Scientist: The target is a DUF4833 domain-containing protein from Sediminibacterium: MPTTMDPQDTFPVPTNIKNQLFYLQRTTNTNTVIYALNINDKGVLDESNPVKVFWIRYPEGGMQKDLNFIQKAFAYGTLSKKNKDGSFTIQLVAYKKKPFTLKKSPLDNTYKLYTLINNKEAEIKRVFIKIDPGGSLFSPNIAYVEMKGKEAISSKPIMERFKP

The starting antibody Fv, numbered sequentially along its heavy (H:) and light (L:) chains, is: VH: QVQLVQSGAEVKKPGSSVKVSCKASGGSYSLDSLAYSWVRQAPGQGLEWMGGIFSAIDLTNYAQKFQGRVTITADESTSTAYMELSSLRSEDTAVYYCARYARFINGWVWGQGTTVTVSS VL: DIQMTQSPSSVSTSVGDRVTITCRASQDIDDNLAWYQQKPGKAPKLLIYDATKLVSGVPSRFSGSGSGTDFTLTISTLQPEDFATYYCQQIDTPPYTFGGGTKVDIK

The two are predicted to dock like this:
Amino acid sequence: MPTTMDPQDTFPVPTNIKNQLFYLQRTTNTNTVIYALNINDKGVLDESNPVKVFWIRYPEGGMQKDLNFIQKAFAYGTLSKKNKDGSFTIQLVAYKKKPFTLKKSPLDNTYKLYTLINNKEAEIKRVFIKIDPGGSLFSPNIAYVEMKGKEAISSKPIMERFKP
Amino acid sequence: QVQLVQSGAEVKKPGSSVKVSCKASGGSYSLDSLAYSWVRQAPGQGLEWMGGIFSAIDLTNYAQKFQGRVTITADESTSTAYMELSSLRSEDTAVYYCARYARFINGWVWGQGTTVTVSS
Amino acid sequence: DIQMTQSPSSVSTSVGDRVTITCRASQDIDDNLAWYQQKPGKAPKLLIYDATKLVSGVPSRFSGSGSGTDFTLTISTLQPEDFATYYCQQIDTPPYTFGGGTKVDIK
């Protein structure tokens, strides 16, 4: 497949990923974590595990790979909780204090993943972790986390960088 | 830069217990959670995984050989993991290593090791 | 439990030689394999993660290959500081078992 590159940082942009919600990249390499709706062939959401997560290994020809146990449990996996209104609270295991909401979009009635970006409700599309020199292997020097998405109603592009 | 520093060498009698500590030095940057493993190496032998603690999902996992004798805990406020091995036998004489998971390289970074000698 | 069969158990070789060490997993572990170097009296040092990726600062003479069940660590041109014991470890599923080790002696 042809690889589309992000014009800002020249990282690859995932294309043609079924049920994609957002993707996560880090400066260490172009391996990309995909977060996708976990729905079956009949369109039914797995309510016990509504978001599935896997690699796209761009340095290895863009192949899809499963996460191992500790990558799911400690690095890139998610925790989910169904809310009373039928939405789901989704947390990244590595950064639980920035939760996401999985709910149907008012615009097209399909599931989207929302969070606050610049204090506005937005559909998350990309998380990028900028890691600078001067840290350690298990205490990296994170310069910023960047969240890109679209405003929930206007669909205008929106982006925020923060230091976790 | 950041490294794991383990407690000092110990000499123990059979039937007693030992508790080894492992503290991250030089930093405390962590996103939310800690993952530690404990590995031992008897003299002249290979590496043997004993167990680990994965605080993000509140899970402790032990190798079957050590189930019932080993207790692994972590104190996130002090960035310190602990391994306690009870009912010591002479074959428990080994160097005990802690390791901490480095999520961005999908790998383990090791402490310097703690020699435990069990002798009568 | 996933068994890791590592070979050879030892090798005597000369500076400048190519050294090849293999590991076989008892089941498919994808690329979830690490290679470590251990010098006498020291903790193991991570060389290779994800079967093929060099840790920053590890010399390029070290390389890893394989996926699934069969994996190889290669030292293309052995240096005096490479005298050590090497271990593979699967990190797919706990317990995170190790290979038996390969002692590389400089002749």

Colleague: All structures and binding effects here come from modelling and await experimental testing.

Scientist: What happens with H:A35→E in CDR-H1 together with L:D31→F in CDR-L1?

Colleague: The pair is predicted to destabilize the complex. H:A35 originally rests against target F74, and L:D31 forms a salt bridge with target R57. Placing charge beside an aromatic ring or losing that bridge could each hurt, but the variant has no reliable pose, and their effects can't be separated.

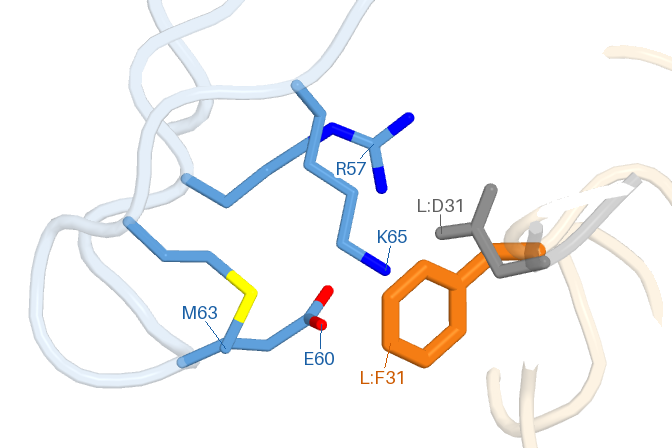
L:D31→F overlaid on the earlier pose near R57, E60 and K65, with the old side chain gray, the new one orange and target residues blue. The close-ups each come from a single predicted structure, whose polar contacts are dashed; the text counts only contacts that most of the models share.

Scientist: And H:Y101→G in CDR-H3?

Colleague: Destabilization is predicted. The tyrosine covers target I70 and F74. Glycine presumably leaves that hydrophobic patch bare and loosens the loop, though its placement is uncertain.

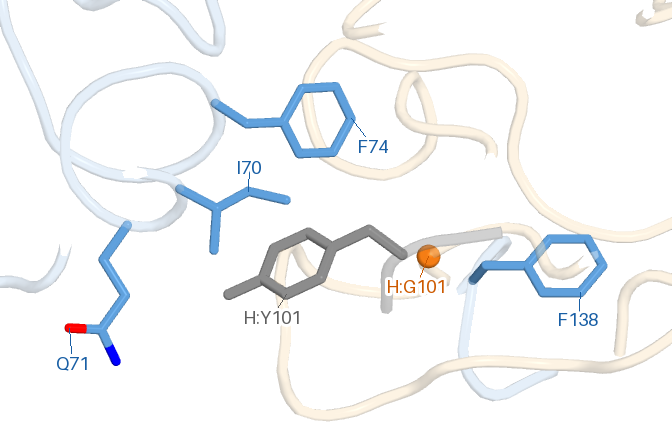
H:Y101→G overlaid on the earlier pose near target I70, Q71 and F74.

Scientist: What about L:Y96→F in CDR-L3?

Colleague: It is predicted to stabilize the complex, giving a new best design so far. Tyrosine only grazes target F69 and I70, whereas phenylalanine packs against both. Dropping the hydroxyl probably suits these nonpolar neighbors, despite a few contacts lost elsewhere.

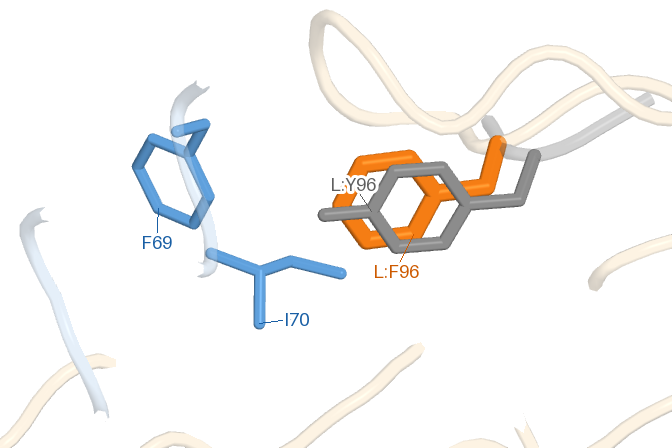
L:Y96→F beside target F69 and I70.

Scientist: Building on that, L:D92→E in the same loop?

Colleague: This should stabilize the complex too, according to the model, and it stays. Both residues make the same backbone-to-backbone hydrogen bond with target F69, so the contacts don't explain the gain.

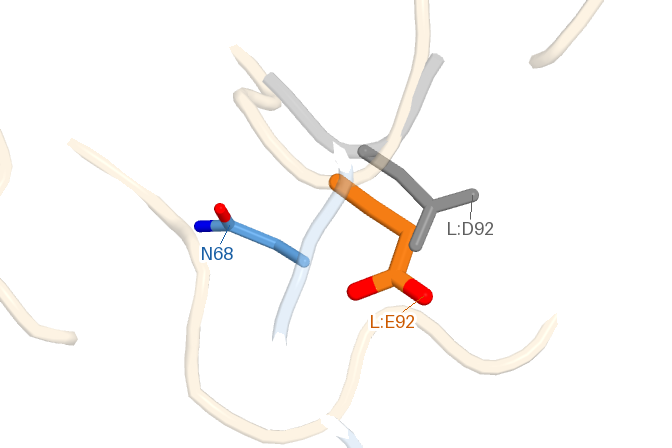
L:D92→E near target N68.

Scientist: How about H:I57→M in CDR-H2 with H:N106→R in CDR-H3?

Colleague: Together they are predicted to destabilize the complex severely. In the best design so far, H:I57 packs against target A73 and H:N106 hydrogen-bonds to target N68. Longer side chains may not fit, but no dependable pose emerges, and either substitution could be responsible.

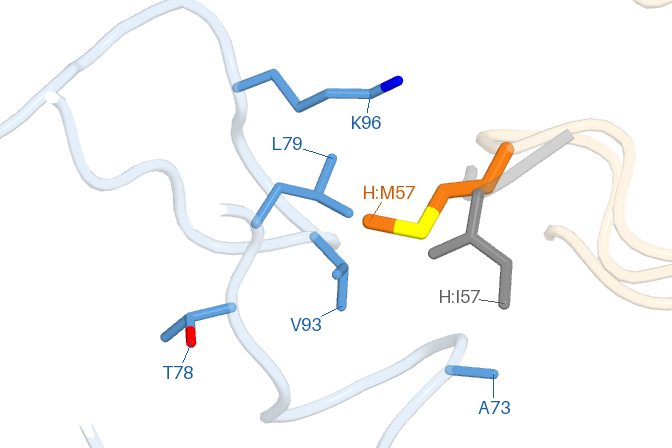
H:I57→M overlaid on the earlier pose near target A73, L79 and V93.

Scientist: And H:A35→E alone?

Colleague: The prediction is a destabilized complex. Glutamate still touches target F74, as alanine does, but H:D32 loses its hydrogen bond to the target's K96 backbone. Confining a charge against a nonpolar ring is a likely cost.

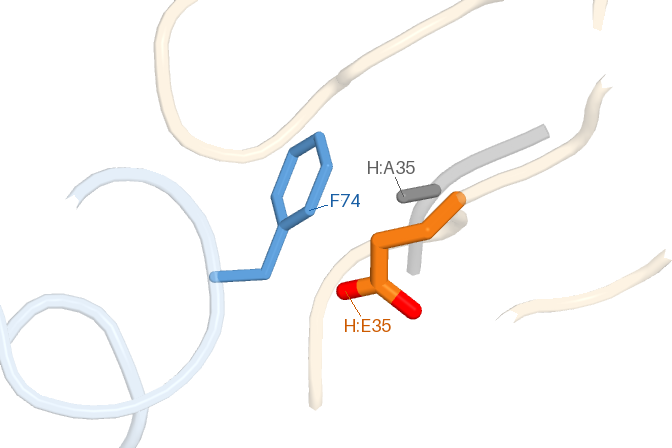
H:A35→E beside target F74.

Scientist: What does H:V109→T in CDR-H3 do?

Colleague: Predicted stability is about the same, so valine stays. Threonine has a similar branched shape and keeps the packing against target L137 and F138, which apparently tolerate its hydroxyl.

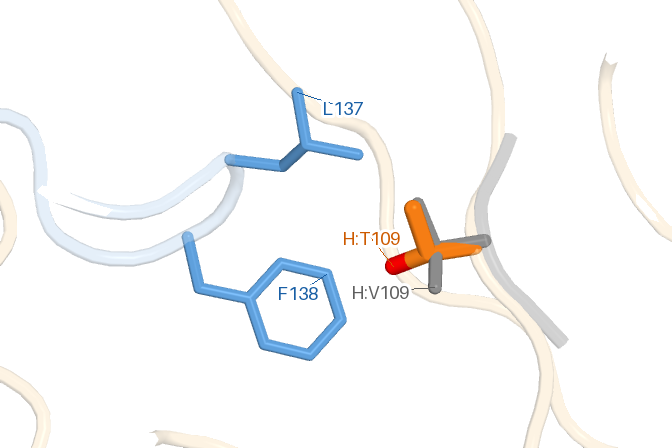
H:V109→T beside target L137 and F138.

Scientist: And L:D30→Y in CDR-L1?

Colleague: No real change in stability is predicted, and aspartate remains. It only brushes target K65 here, and tyrosine finds no lasting contact, so little seems to be traded.

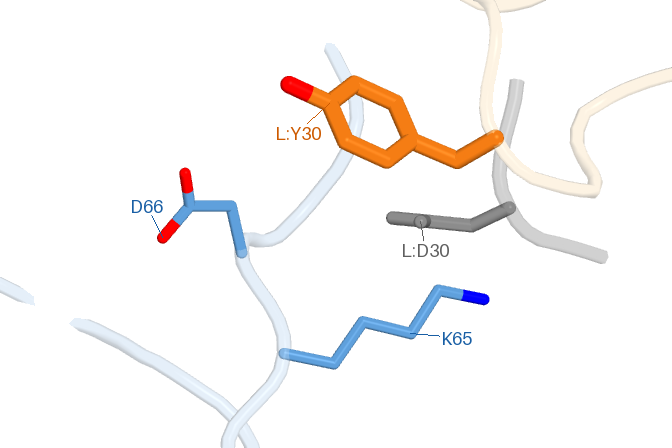
L:D30→Y near target K65 and D66.

Scientist: What about H:A102→P in CDR-H3?

Colleague: Proline is predicted to stabilize the complex and is carried forward. Alanine contacts target L137, while proline reaches F138 as well. Its ring adds nonpolar surface and may hold the loop in a useful shape. Elsewhere, L:D30 gains a salt bridge with target K65.

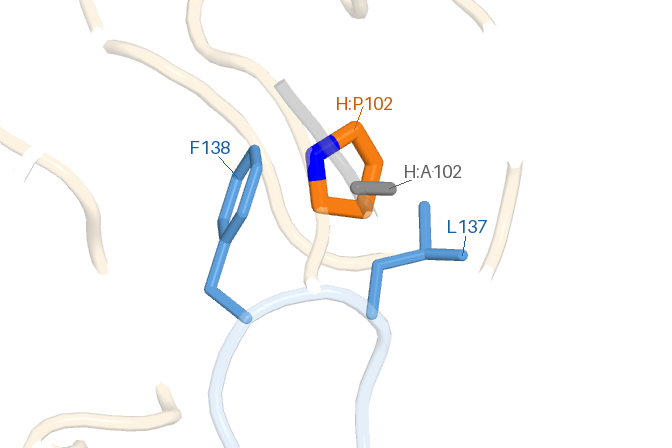
H:A102→P beside target L137 and F138.

Scientist: How does H:L31→F in CDR-H1 fare?

Colleague: The model predicts stabilization, making this the best design so far. Leucine scarcely reaches target A94 and Y95, while phenylalanine settles against A94 and I142. H:F104 also gains contacts with target I129 and I142, suggesting that the two rings share a hydrophobic patch.

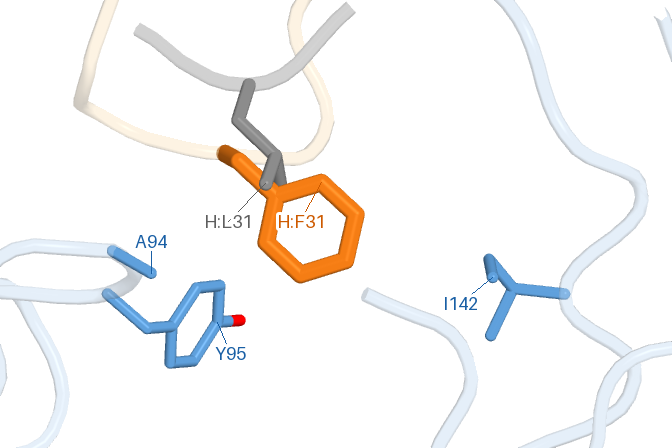
H:L31→F near target A94, Y95 and I142.

Scientist: And next door, H:D32→L?

Colleague: That is predicted to destabilize the complex. The aspartate residue hydrogen-bonds to the target backbone at A94 and K96, whereas leucine holds no consistent contact. Its side chain cannot hydrogen-bond, which may release this stretch of loop.

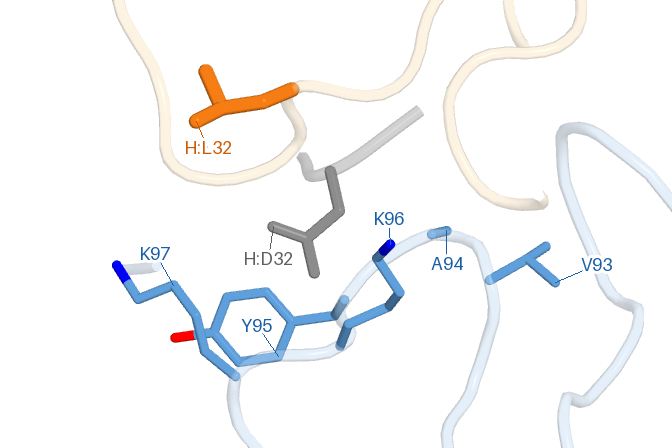
H:D32→L near target A94, Y95 and K96.

Scientist: What about H:G26→L, also in CDR-H1?

Colleague: Modelled stability hardly moves, so glycine is retained. It skims target S136 and S139, and leucine only skims S139. These small polar residues probably offer little for a hydrophobic side chain to grip.

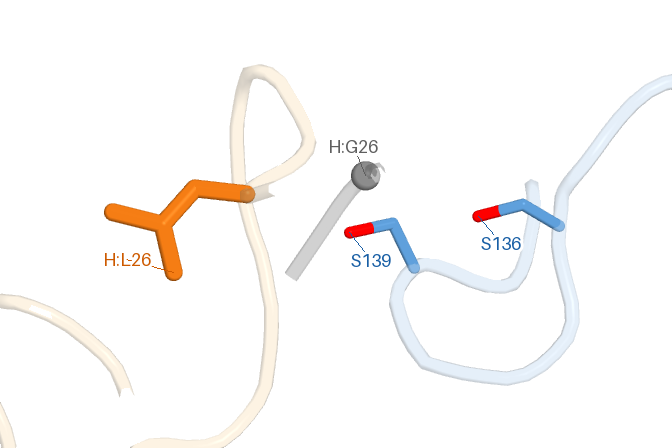
H:G26→L near target S136 and S139.

Scientist: And H:L34→F in that loop?

Colleague: It is predicted to destabilize the complex strongly. Either residue makes only glancing contact with target F74, so direct packing doesn't explain it. The ring may distort the antibody itself, since more distant contacts disappear, including H:F104 with target I129 and L:F96 with target F69.

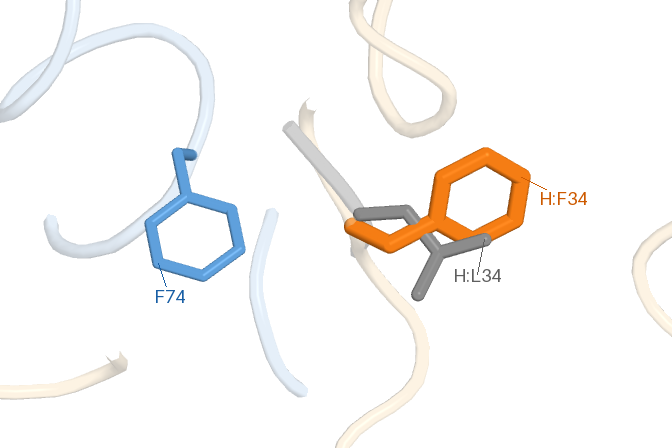
H:L34→F near target F74.

Scientist: What happens with L:K53→W in CDR-L2?

Colleague: The complex is expected to be destabilized. Lysine forms a salt bridge with target E60, although it also lies near the positive R57. Tryptophan merely grazes P59 and E60, so the lost charge pair plausibly outweighs any relief from repulsion.

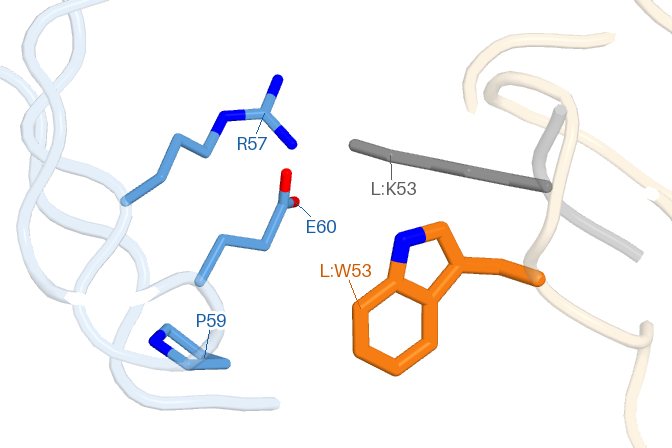
L:K53→W near target R57, P59 and E60.

Scientist: And L:P94→I in CDR-L3?

Colleague: Predicted stability is essentially unchanged, and the substitution isn't kept. Both side chains lie against target F69, suggesting that this contact accepts different nonpolar shapes.

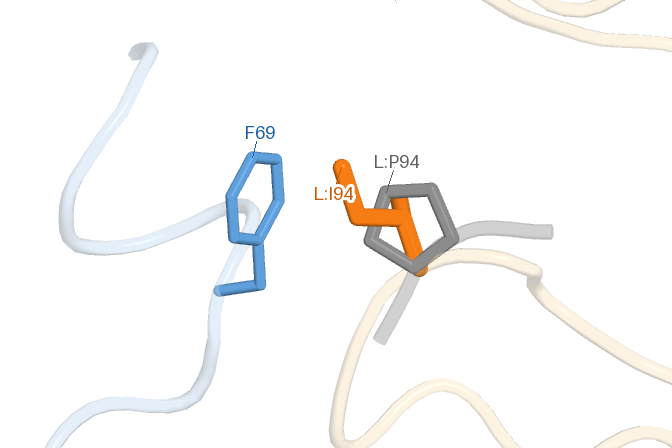
L:P94→I beside target F69.

Scientist: How about L:D50→W in CDR-L2?

Colleague: Tryptophan is predicted to destabilize the complex. It packs against target R57, where aspartate only lightly touches R57 and N68, but H:I105 loses contact with target L137. The bulk may shift the fit, and a negative charge may suit the arginine better.

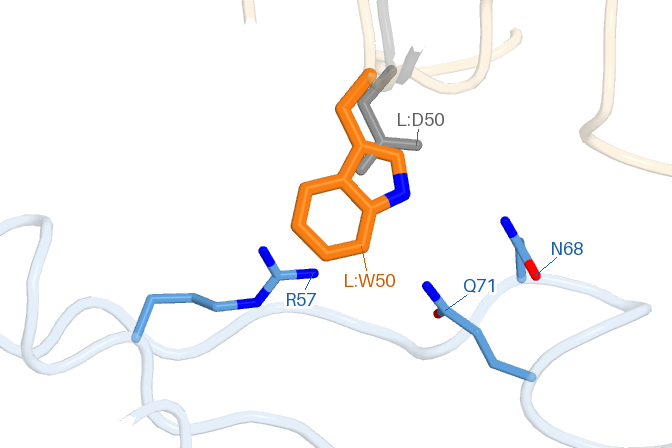
L:D50→W near target R57, N68 and Q71.

Scientist: And H:S33→G in CDR-H1 with L:P94→M in CDR-L3?

Colleague: This variant is predicted to stabilize the complex, and both substitutions stay. Glycine gives up serine's packing and its hydrogen bond to the backbone of target F74, while methionine preserves contact with target F69. H:F31 now also reaches target I129, V145 and P164. Glycine might let that ring sink deeper, but neither substitution can be credited alone.

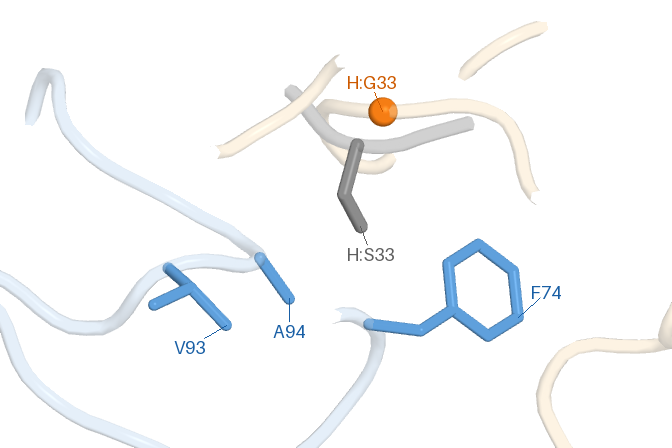
H:S33→G near target F74, V93 and A94.

Scientist: Which design is best overall?

Colleague: That last variant, carrying H:L31→F, H:S33→G, H:A102→P, L:D92→E, L:P94→M and L:Y96→F. Its complex is predicted to be far more stable than the starting one, with a confidently modelled interface.

Its sequence is: VH: QVQLVQSGAEVKKPGSSVKVSCKASGGSYSFDGLAYSWVRQAPGQGLEWMGGIFSAIDLTNYAQKFQGRVTITADESTSTAYMELSSLRSEDTAVYYCARYPRFINGWVWGQGTTVTVSS VL: DIQMTQSPSSVSTSVGDRVTITCRASQDIDDNLAWYQQKPGKAPKLLIYDATKLVSGVPSRFSGSGSGTDFTLTISTLQPEDFATYYCQQIETMPFTFGGGTKVDIK

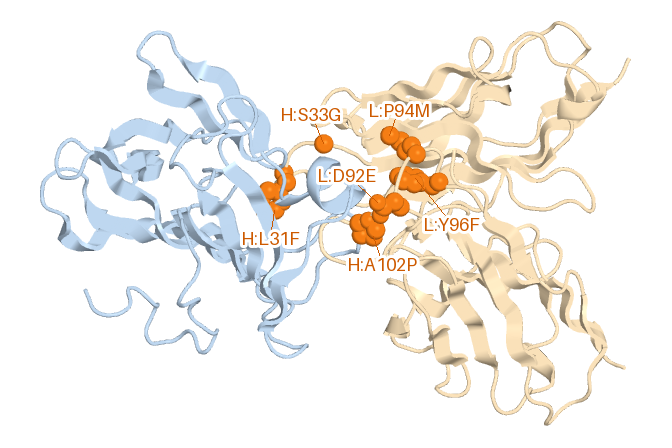
The final complex, with the target pale blue, the binder pale orange and side chains that differ from the start as orange spheres.

Scientist: So what does this target want from a binder?

Colleague: The predictions favor nonpolar coverage of three areas. The target's helical F69, I70 and F74 suit aromatics at H:54, H:101 and L:96, with alanine at H:35 and a nonpolar residue at L:94. The patch around target A94, I129 and I142 suits phenylalanines at H:31 and H:104. Target L137 and F138 suit proline at H:102 and a compact branched residue at H:109.

Around those areas, the predictions favor keeping polar partners: H:D32 for the target's K96 backbone and L:K53 for target E60. They argue against charge at H:35, stripping the ring from H:101, leucine at H:32, and bulky aromatics at H:34, L:50 or L:53. Added bulk looks most useful where a hydrophobic target surface is within reach.